# Mutations in a minibinder against a Pseudoalteromonas lecithin retinol acyltransferase family protein

The target was a lecithin retinol acyltransferase family protein from an unclassified Pseudoalteromonas.

Target sequence: MIGLIHQLDKFERKCVKPVIGSVVYCDLFSNLASHSGIYIGSNQIVHLNGKGQVEMVSPERFTAGTTASTIHVSCCGEKPVGSNIASNRAKKKLNTSRKYNLLFDNCHQFVAGCLTGDFDGNANNFLWILEMTMEEQINFNNWRPWRF

Starting binder sequence: MEDLIIKLKEFNYVLSYYFETLSLKERIEIYEEILETVQELIAEAEELKSNGEATEEDKRILKNAKIINERLKKHIKRKKKQQ

Predicted complex (target, then binder):
């Protein structure tokens, strides 16, 4: 069933640009890991990097060292969505540190904290758990590519 | 348990790529499949723990999986009320 759904989606999705507070992600190692952040405007993304530091980067830096050429943007239909409050929380966390565990994609925990205000909260270790948080906190129902 | 973790990550592709084309009913079915996979992971981790074979990472996985299980049940229940 799931494999058949993958085969049927052969068409490239329409591209969007993120808005302030959009959640963004890229793939790191095929189906093993993903990496997420918060778009804060001015072509800048705040994320927890692999060294455990919260930093502000360009989209090029966000995908650096990966095979990704595309960033995925939180959307409702064809319209990008985001949270201004999440953007503000992300900016307030700049230059702080957190432990990073590559096996559990701890960057999603940081993004969920920006959305909810609870940075020490529940197990947000998979992208689909972050998506449940996004459904609850913003008007999210799909991802669309950003060709930055 | 590694195979189950990989299977859980693969659901990102189904949900991320097909989210707007899936009906509410189809999305609930996917979340129920995820829940079954989480429950399999819990069962495997608990068996290792009961046999004295669980590593510290296995115990951490078990703790997180139990939290995910309860959150996922609530999410599915909420989605079913939207039908």

All structures and binding effects described here were computed, not measured.

## E10R/F11L

E10R/F11L had far lower predicted affinity than the starting binder, which served as the reference until a mutant surpassed it. In the binder's first helix, Glu10 had made no steady contact and Phe11 only grazed target Trp128. The mutant could not be placed reliably, and those sparse contacts did not explain why.

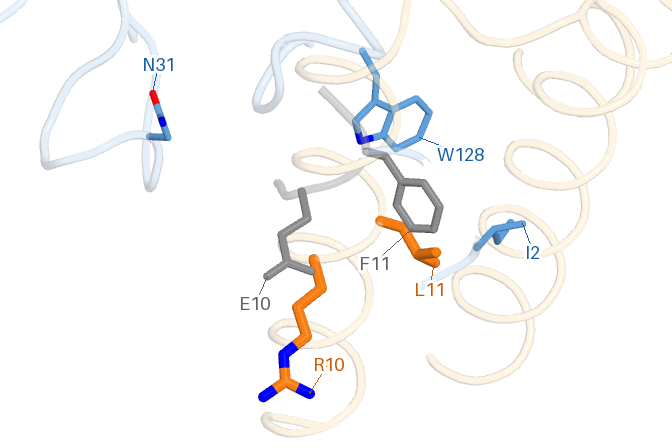
E10R/F11L near target Ile2, Asn31 and Trp128, with old side chains gray, new ones orange and target residues blue. Here and below, any dashes link polar atoms that lie close in one sampled model; some don't hold up in repeat predictions, and the text doesn't count them.

## L8Y/V14Y

L8Y/V14Y was computed to be strongly unfavorable, with no dependable binding position. Binder Leu8 had rested on target Phe126 and Trp128, hydrogen-bonding to the latter through its backbone, while Val14 had no lasting contact. Tyrosine may have been too bulky at position 8.

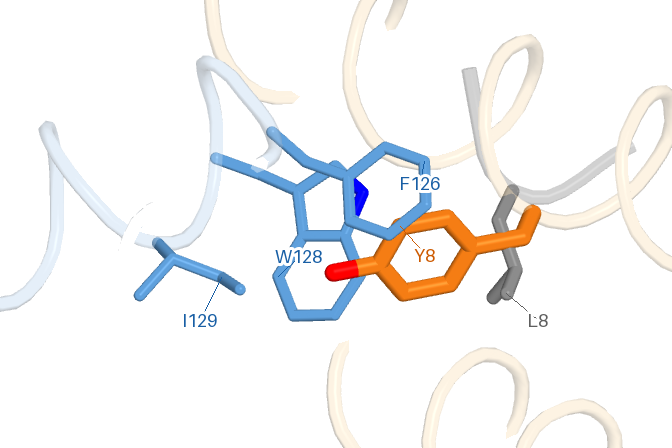
L8Y laid onto the reference pose, beside target Phe126, Trp128 and Ile129.

## I6V/V38Y

Predicted affinity was lower for I6V/V38Y. Binder position 6 stayed out of contact, while Tyr38 in the second helix packed against target Trp128, which valine had only brushed. However, binder Leu8 lost its bond to Trp128 and Leu72 left target Met132, suggesting that the added ring disturbed nearby contacts.

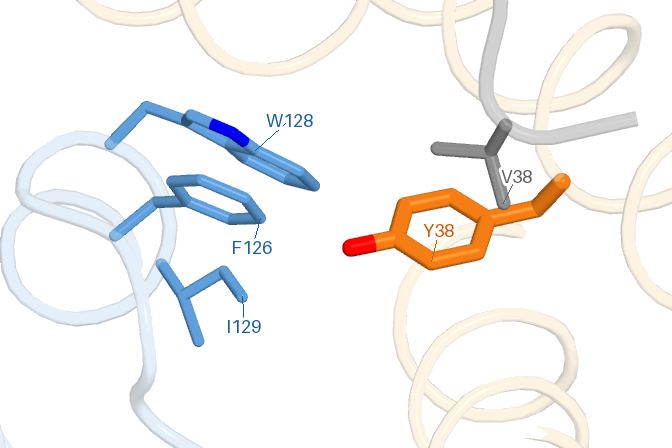
V38Y beside target Phe126, Trp128 and Ile129.

## N12W/Y18L

N12W/Y18L sharply lowered predicted affinity and left the binder's placement uncertain. Binder Asn12 had hydrogen-bonded to the backbone of target Trp128, and Tyr18 to that of target His6. The much larger tryptophan and the nonpolar leucine were probably poor substitutes for those bonding groups.

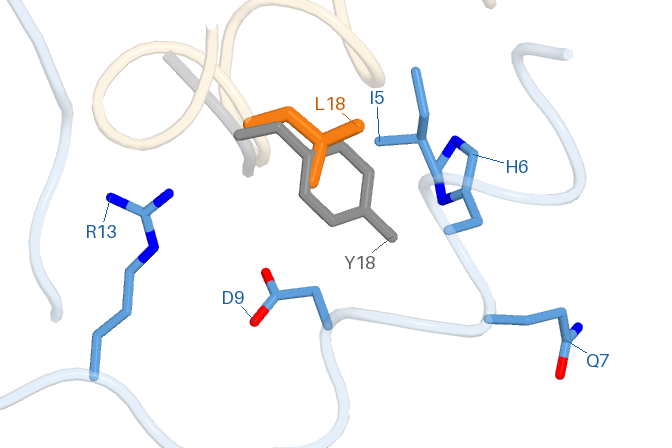
Y18L laid onto the reference pose, near target Ile5, His6 and Asp9.

## Y13P/F19R

Predicted affinity was higher for Y13P/F19R, which became the reference. Binder Pro13 gave up tyrosine's hydrogen bond to target Asn31 but packed against both Asn31 and Leu32. Binder Arg19, like phenylalanine, lay against target Phe140 and Asn141, and it added salt bridges to Glu131 and Glu135. Matching those acidic residues was a plausible source of the gain, though the proline may have contributed.

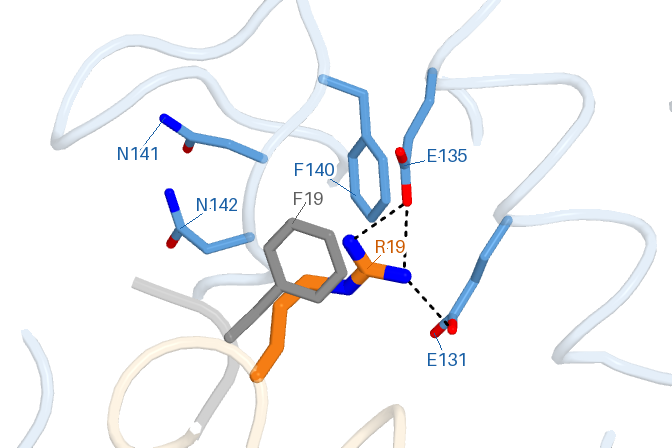
F19R among target Glu131, Glu135, Phe140, Asn141 and Asn142.

## K9A/N12S

K9A/N12S was computed to be favorable and was carried forward as the reference. Binder Ala9 still touched target Phe126. Binder Ser12 kept asparagine's hydrogen bonds to the backbone of target Leu127 and Trp128, though not the one to Leu32. Smaller side chains may have let the first helix sit more comfortably against this stretch.

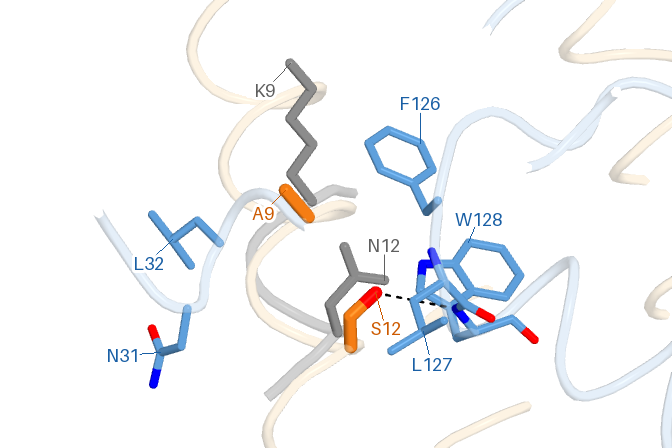
K9A/N12S beside target Leu32, Phe126, Leu127 and Trp128.

## Y18Q/R71M

Y18Q/R71M left predicted affinity about the same, so the reference stood. Binder Gln18 lost tyrosine's contacts around target Ile5 and His6. In the third helix, Met71 traded arginine's polar links to target Thr133 and Glu136 for packing on Ile129 and Met132, which perhaps offset the losses.

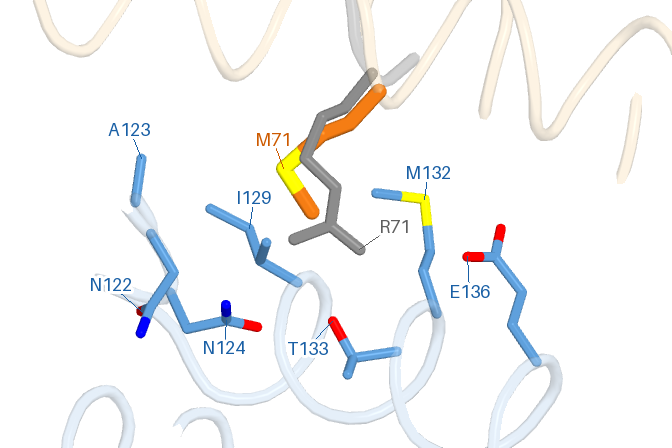
R71M near target Ile129, Met132, Thr133 and Glu136.

## L8D/R27Y

Predicted affinity fell steeply with L8D/R27Y. Binder Tyr27 hydrogen-bonded to target Glu135, which arginine had scarcely reached, and Asp8 still contacted target Phe126 and Trp128. Placing a charge against those aromatic rings was probably costly, and binder Ser12 also lost its bond to target Leu127.

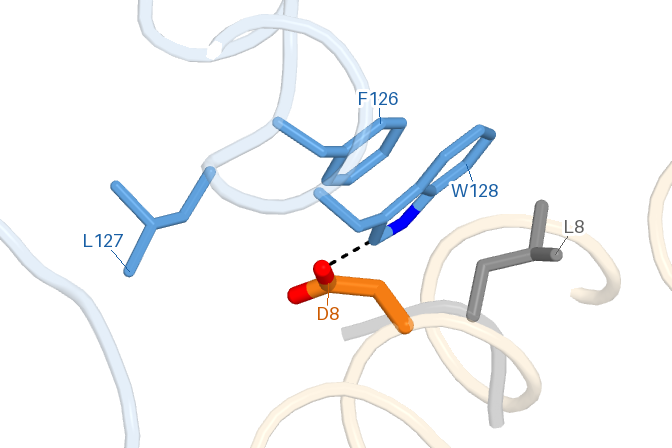
L8D beside target Phe126, Leu127 and Trp128.

## Y31S/R78T

Y31S/R78T was computed to be unfavorable. Binder Tyr31 had packed against target Met132, and Arg78 had formed a salt bridge with target Glu136. Neither shorter replacement kept a steady contact, so either loss could have been responsible.

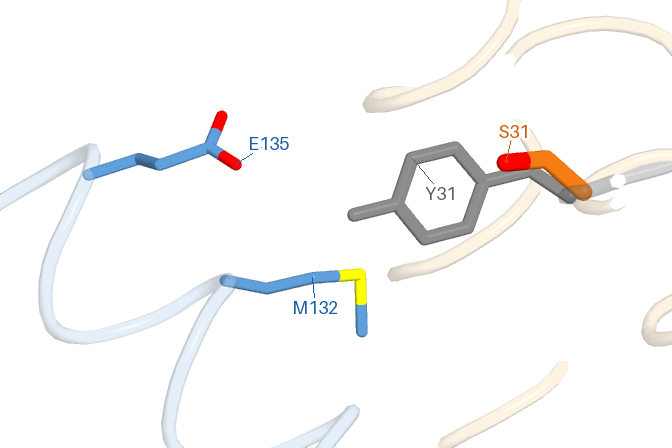
Y31S near target Met132 and Glu135.

## A9K/V14E

With A9K/V14E, predicted affinity was lower. The restored binder Lys9 touched target Phe126 just as alanine had, whereas Glu14 lost the nonpolar contact that valine made with target Ile2 in this reference. Binder Tyr18 also left target Ile5, hinting at a looser fit along the target's N-terminal end.

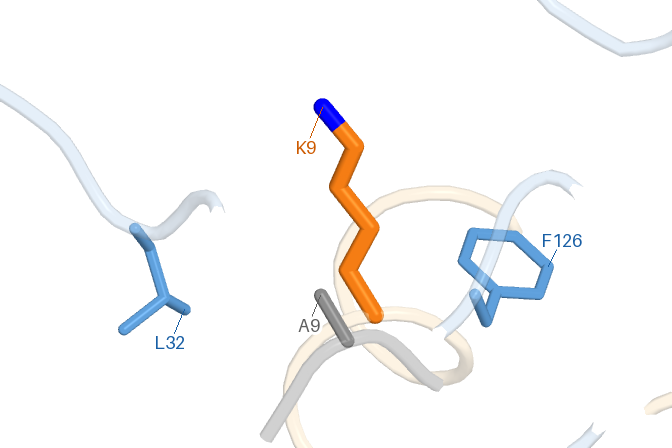
A9K beside target Leu32 and Phe126.

## I67M/L72E

I67M/L72E was computed to be roughly neutral and was not kept. Binder Met67 reached target Asn122, while Glu72 largely gave up leucine's packing on target Trp128 and Met132. New polar links elsewhere, including one from binder Arg60 to target Asp105, may have compensated.

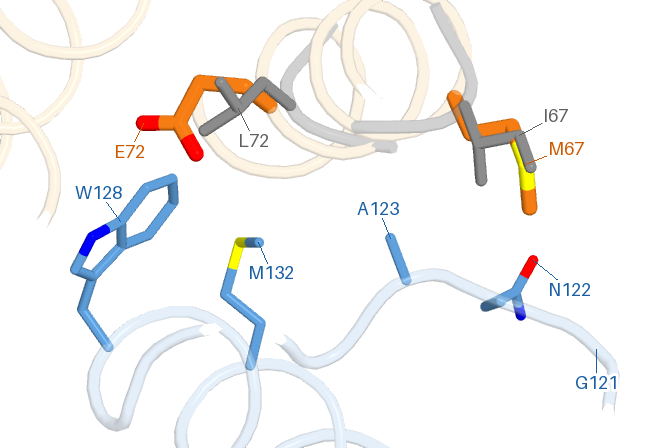
I67M/L72E near target Asn122, Ala123, Trp128 and Met132.

## F11L/Y17F

F11L/Y17F had much lower predicted affinity. Binder Leu11 lost a faint contact with target Trp128. Phe17 still packed on target His6 and Asn31, but lacked tyrosine's hydrogen bond to Asp27 and its backbone bond to Arg13. Removing the hydroxyl may have mattered, although F11L had also appeared in an earlier, strongly unfavorable pair.

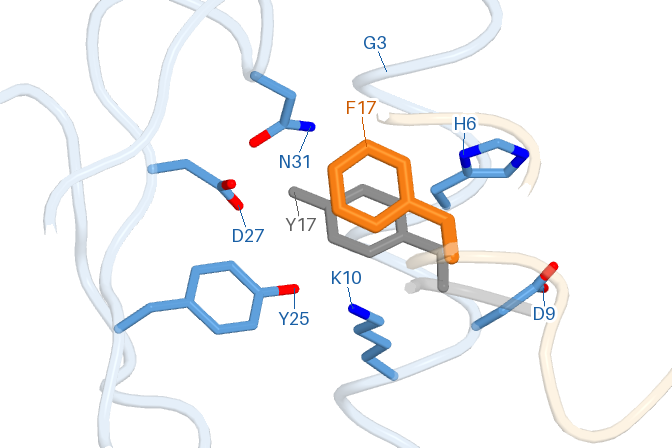
Y17F near target His6, Lys10, Asp27 and Asn31.

## S12I/I61N

A large drop in predicted affinity followed S12I/I61N. Binder Ile12 touched target Leu127 but had no hydroxyl to bond with the backbone there or at Trp128. Binder Asn61 lost isoleucine's packing on target Leu103 and Phe104. Each mutation appeared to put the wrong polarity at its site.

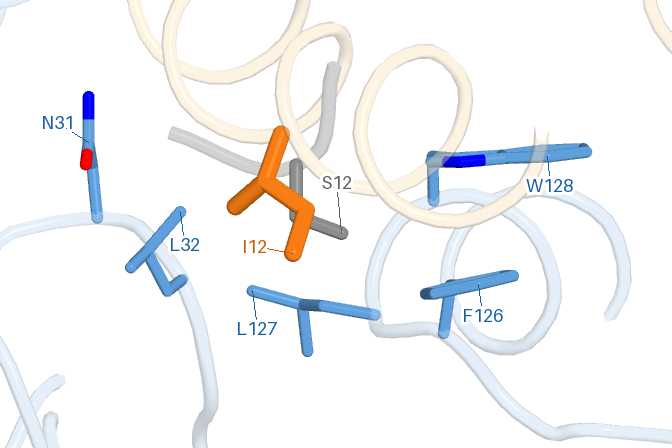
S12I beside target Phe126, Leu127 and Trp128.

## S16I/R19F

S16I/R19F was computed to be highly unfavorable. Binder Ile16 packed against target Tyr25 and Trp143, which serine had only skimmed, but neighboring Ser12 and Tyr17 lost hydrogen bonds. Restoring binder Phe19 removed the salt bridges to target Glu131 and Glu135. This supported a role for arginine without isolating it.

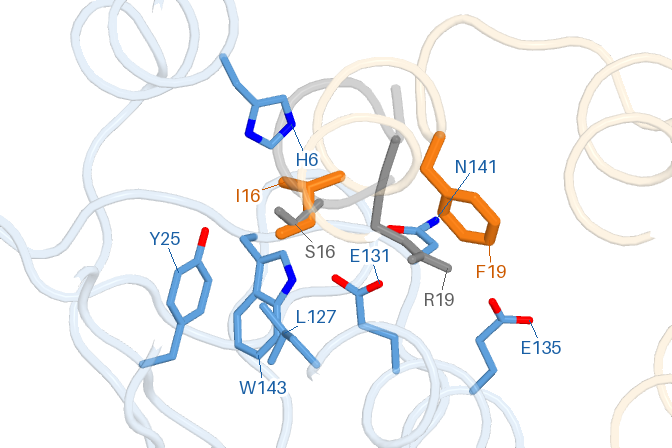
S16I/R19F near target Tyr25, Glu131, Glu135 and Trp143.

## L8A/S16Q

Predicted affinity was far lower for L8A/S16Q. Binder Ala8 kept leucine's contacts with target Phe126 and Trp128, though with less nonpolar surface to offer. Binder Gln16 gained a hydrogen bond to target Tyr25 and packed on Leu127, while Ser12 lost its bond to Leu127. Thinner packing at position 8 or crowding at 16 could have been the cause.

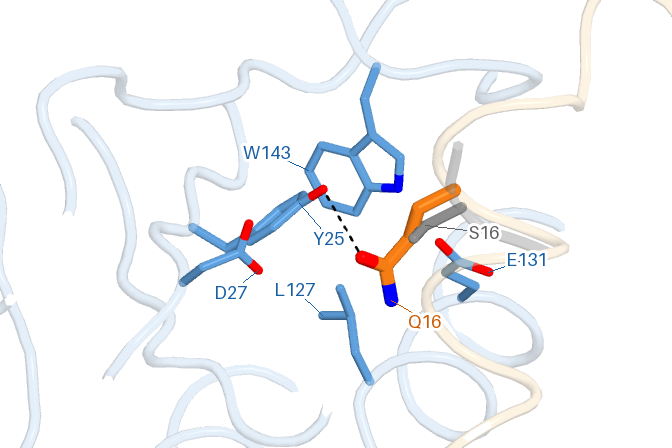
S16Q among target Tyr25, Leu127, Glu131 and Trp143.

## Y31R/N64I

Y31R/N64I greatly reduced predicted affinity. Binder Arg31 exchanged tyrosine's packing on target Met132 for a salt bridge with Glu135. Binder Ile64 stayed on target Phe104 but shifted from Ala123 to Asn122. The new charge pair may have been a poor trade for the aromatic ring, or isoleucine may have fitted this asparagine-rich loop badly.

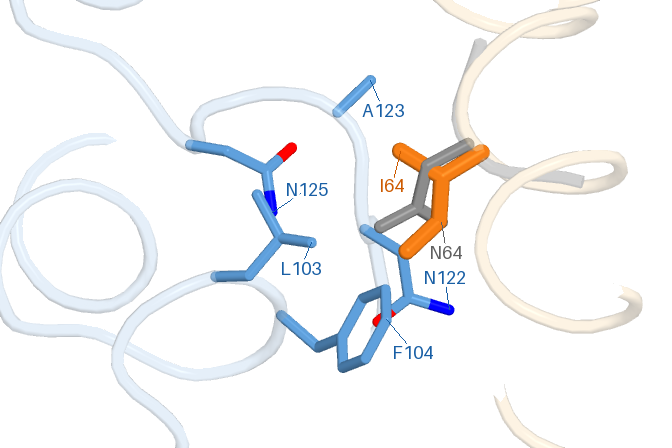
N64I near target Phe104, Asn122, Ala123 and Asn125.

## S16R/H75M

S16R/H75M was computed to be unfavorable. Binder Arg16 reached well beyond serine, hydrogen-bonding to target Tyr25 and Asn31 and forming a salt bridge with Asp27. Binder Met75 packed on target Met132, as histidine had. Meanwhile, binder Tyr17 lost its bond to target Arg13 and Tyr31 left Met132, so the added contacts may have come at the expense of overall fit.

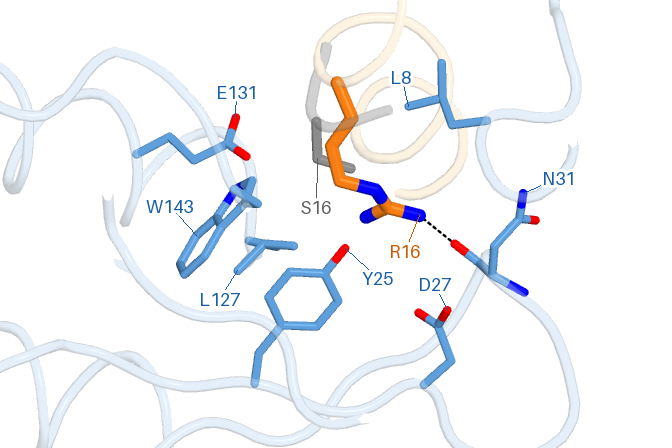
S16R near target Tyr25, Asp27, Asn31 and Leu127.

## I5L/S16N

Predicted affinity was essentially unchanged by I5L/S16N, and the reference was retained. Binder Leu5, like isoleucine, only grazed target Leu103 and Phe126. Binder Asn16 gained hydrogen bonds to target Glu131 and Trp143, but Ser12 and Tyr17 lost bonds to target Leu127 and Arg13, respectively. These changes may have canceled out.

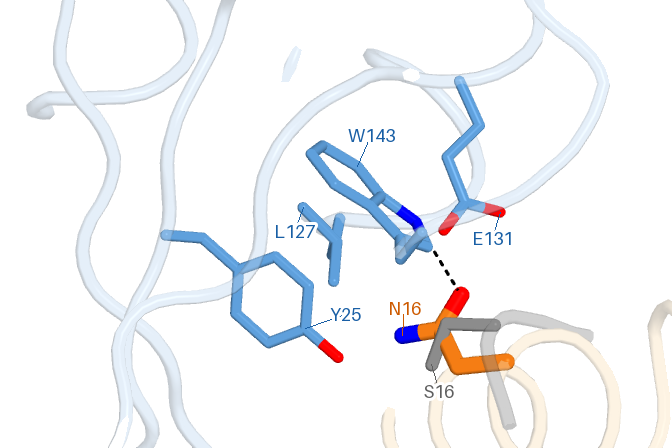
S16N among target Tyr25, Leu127, Glu131 and Trp143.

## Y17R/N64D

Y17R/N64D had higher predicted affinity and became the reference. Binder Arg17 gave up tyrosine's other contacts but turned its hydrogen bond to target Asp27 into a salt bridge. Binder Asp64 left target Phe104, stayed on Ala123 and gained a hydrogen bond to Asn125. Nearby, binder Arg60 paired with target Asp105. Better polar matching at either site could have explained the gain.

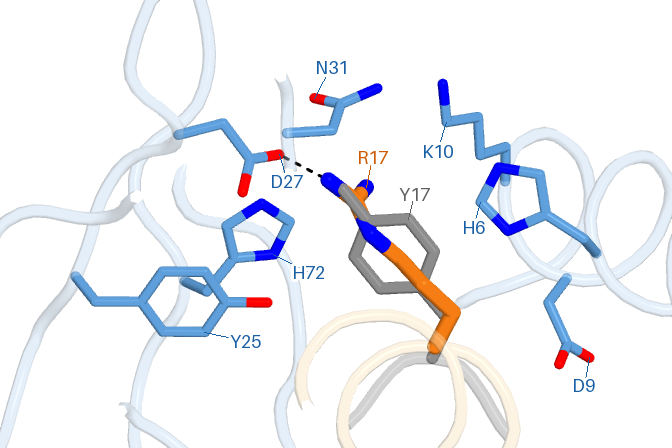
Y17R near target His6, Tyr25, Asp27 and Asn31.

## The resulting binder

The best design carried K9A/N12S/Y13P/Y17R/F19R/N64D. Its predicted affinity was far higher than that of the starting binder, and its interface was modelled with confidence.

Final binder sequence: MEDLIIKLAEFSPVLSRYRETLSLKERIEIYEEILETVQELIAEAEELKSNGEATEEDKRILKDAKIINERLKKHIKRKKKQQ

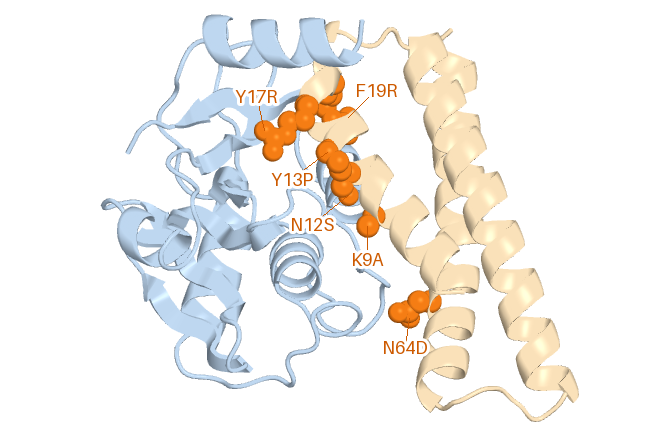
The final complex, with the target pale blue, the binder pale orange and side chains that differ from the start as orange spheres.

## What the predictions favored

Because mutations came in pairs, preferences at single positions remained inferences. The predictions favored nonpolar cover for target Phe126, Trp128 and Met132, supplied by binder Leu8, Leu15, Tyr31, Ile34 and Ile68, with Ile61 on target Phe104. Binder Leu72 also packed on Trp128 and Met132, but appeared more replaceable.

Along the binder's first helix, they favored compact residues: Ala9, Pro13 against target Leu32, and Ser12 bonding to the backbone of target Leu127 and Trp128. Binder position 16 suited a small polar side chain, either serine or asparagine.

Around this core, they favored matched polar groups: binder Arg19 with target Glu131 and Glu135, binder Arg17 with target Asp27, and binder Asp64 with target Asn125. Binder Glu20 paired with target Arg13 and Arg144, while binder Arg60, Arg71, Arg78 and Lys79 met acidic target residues.

The changes to avoid, judging from the unfavorable pairs, were replacing binder Leu8, Phe11 or Tyr31, putting large nonpolar residues at 12, using isoleucine or long side chains at 16, and removing polarity at 17, 19 or 64. Added contacts often failed to raise predicted affinity when established ones were lost nearby.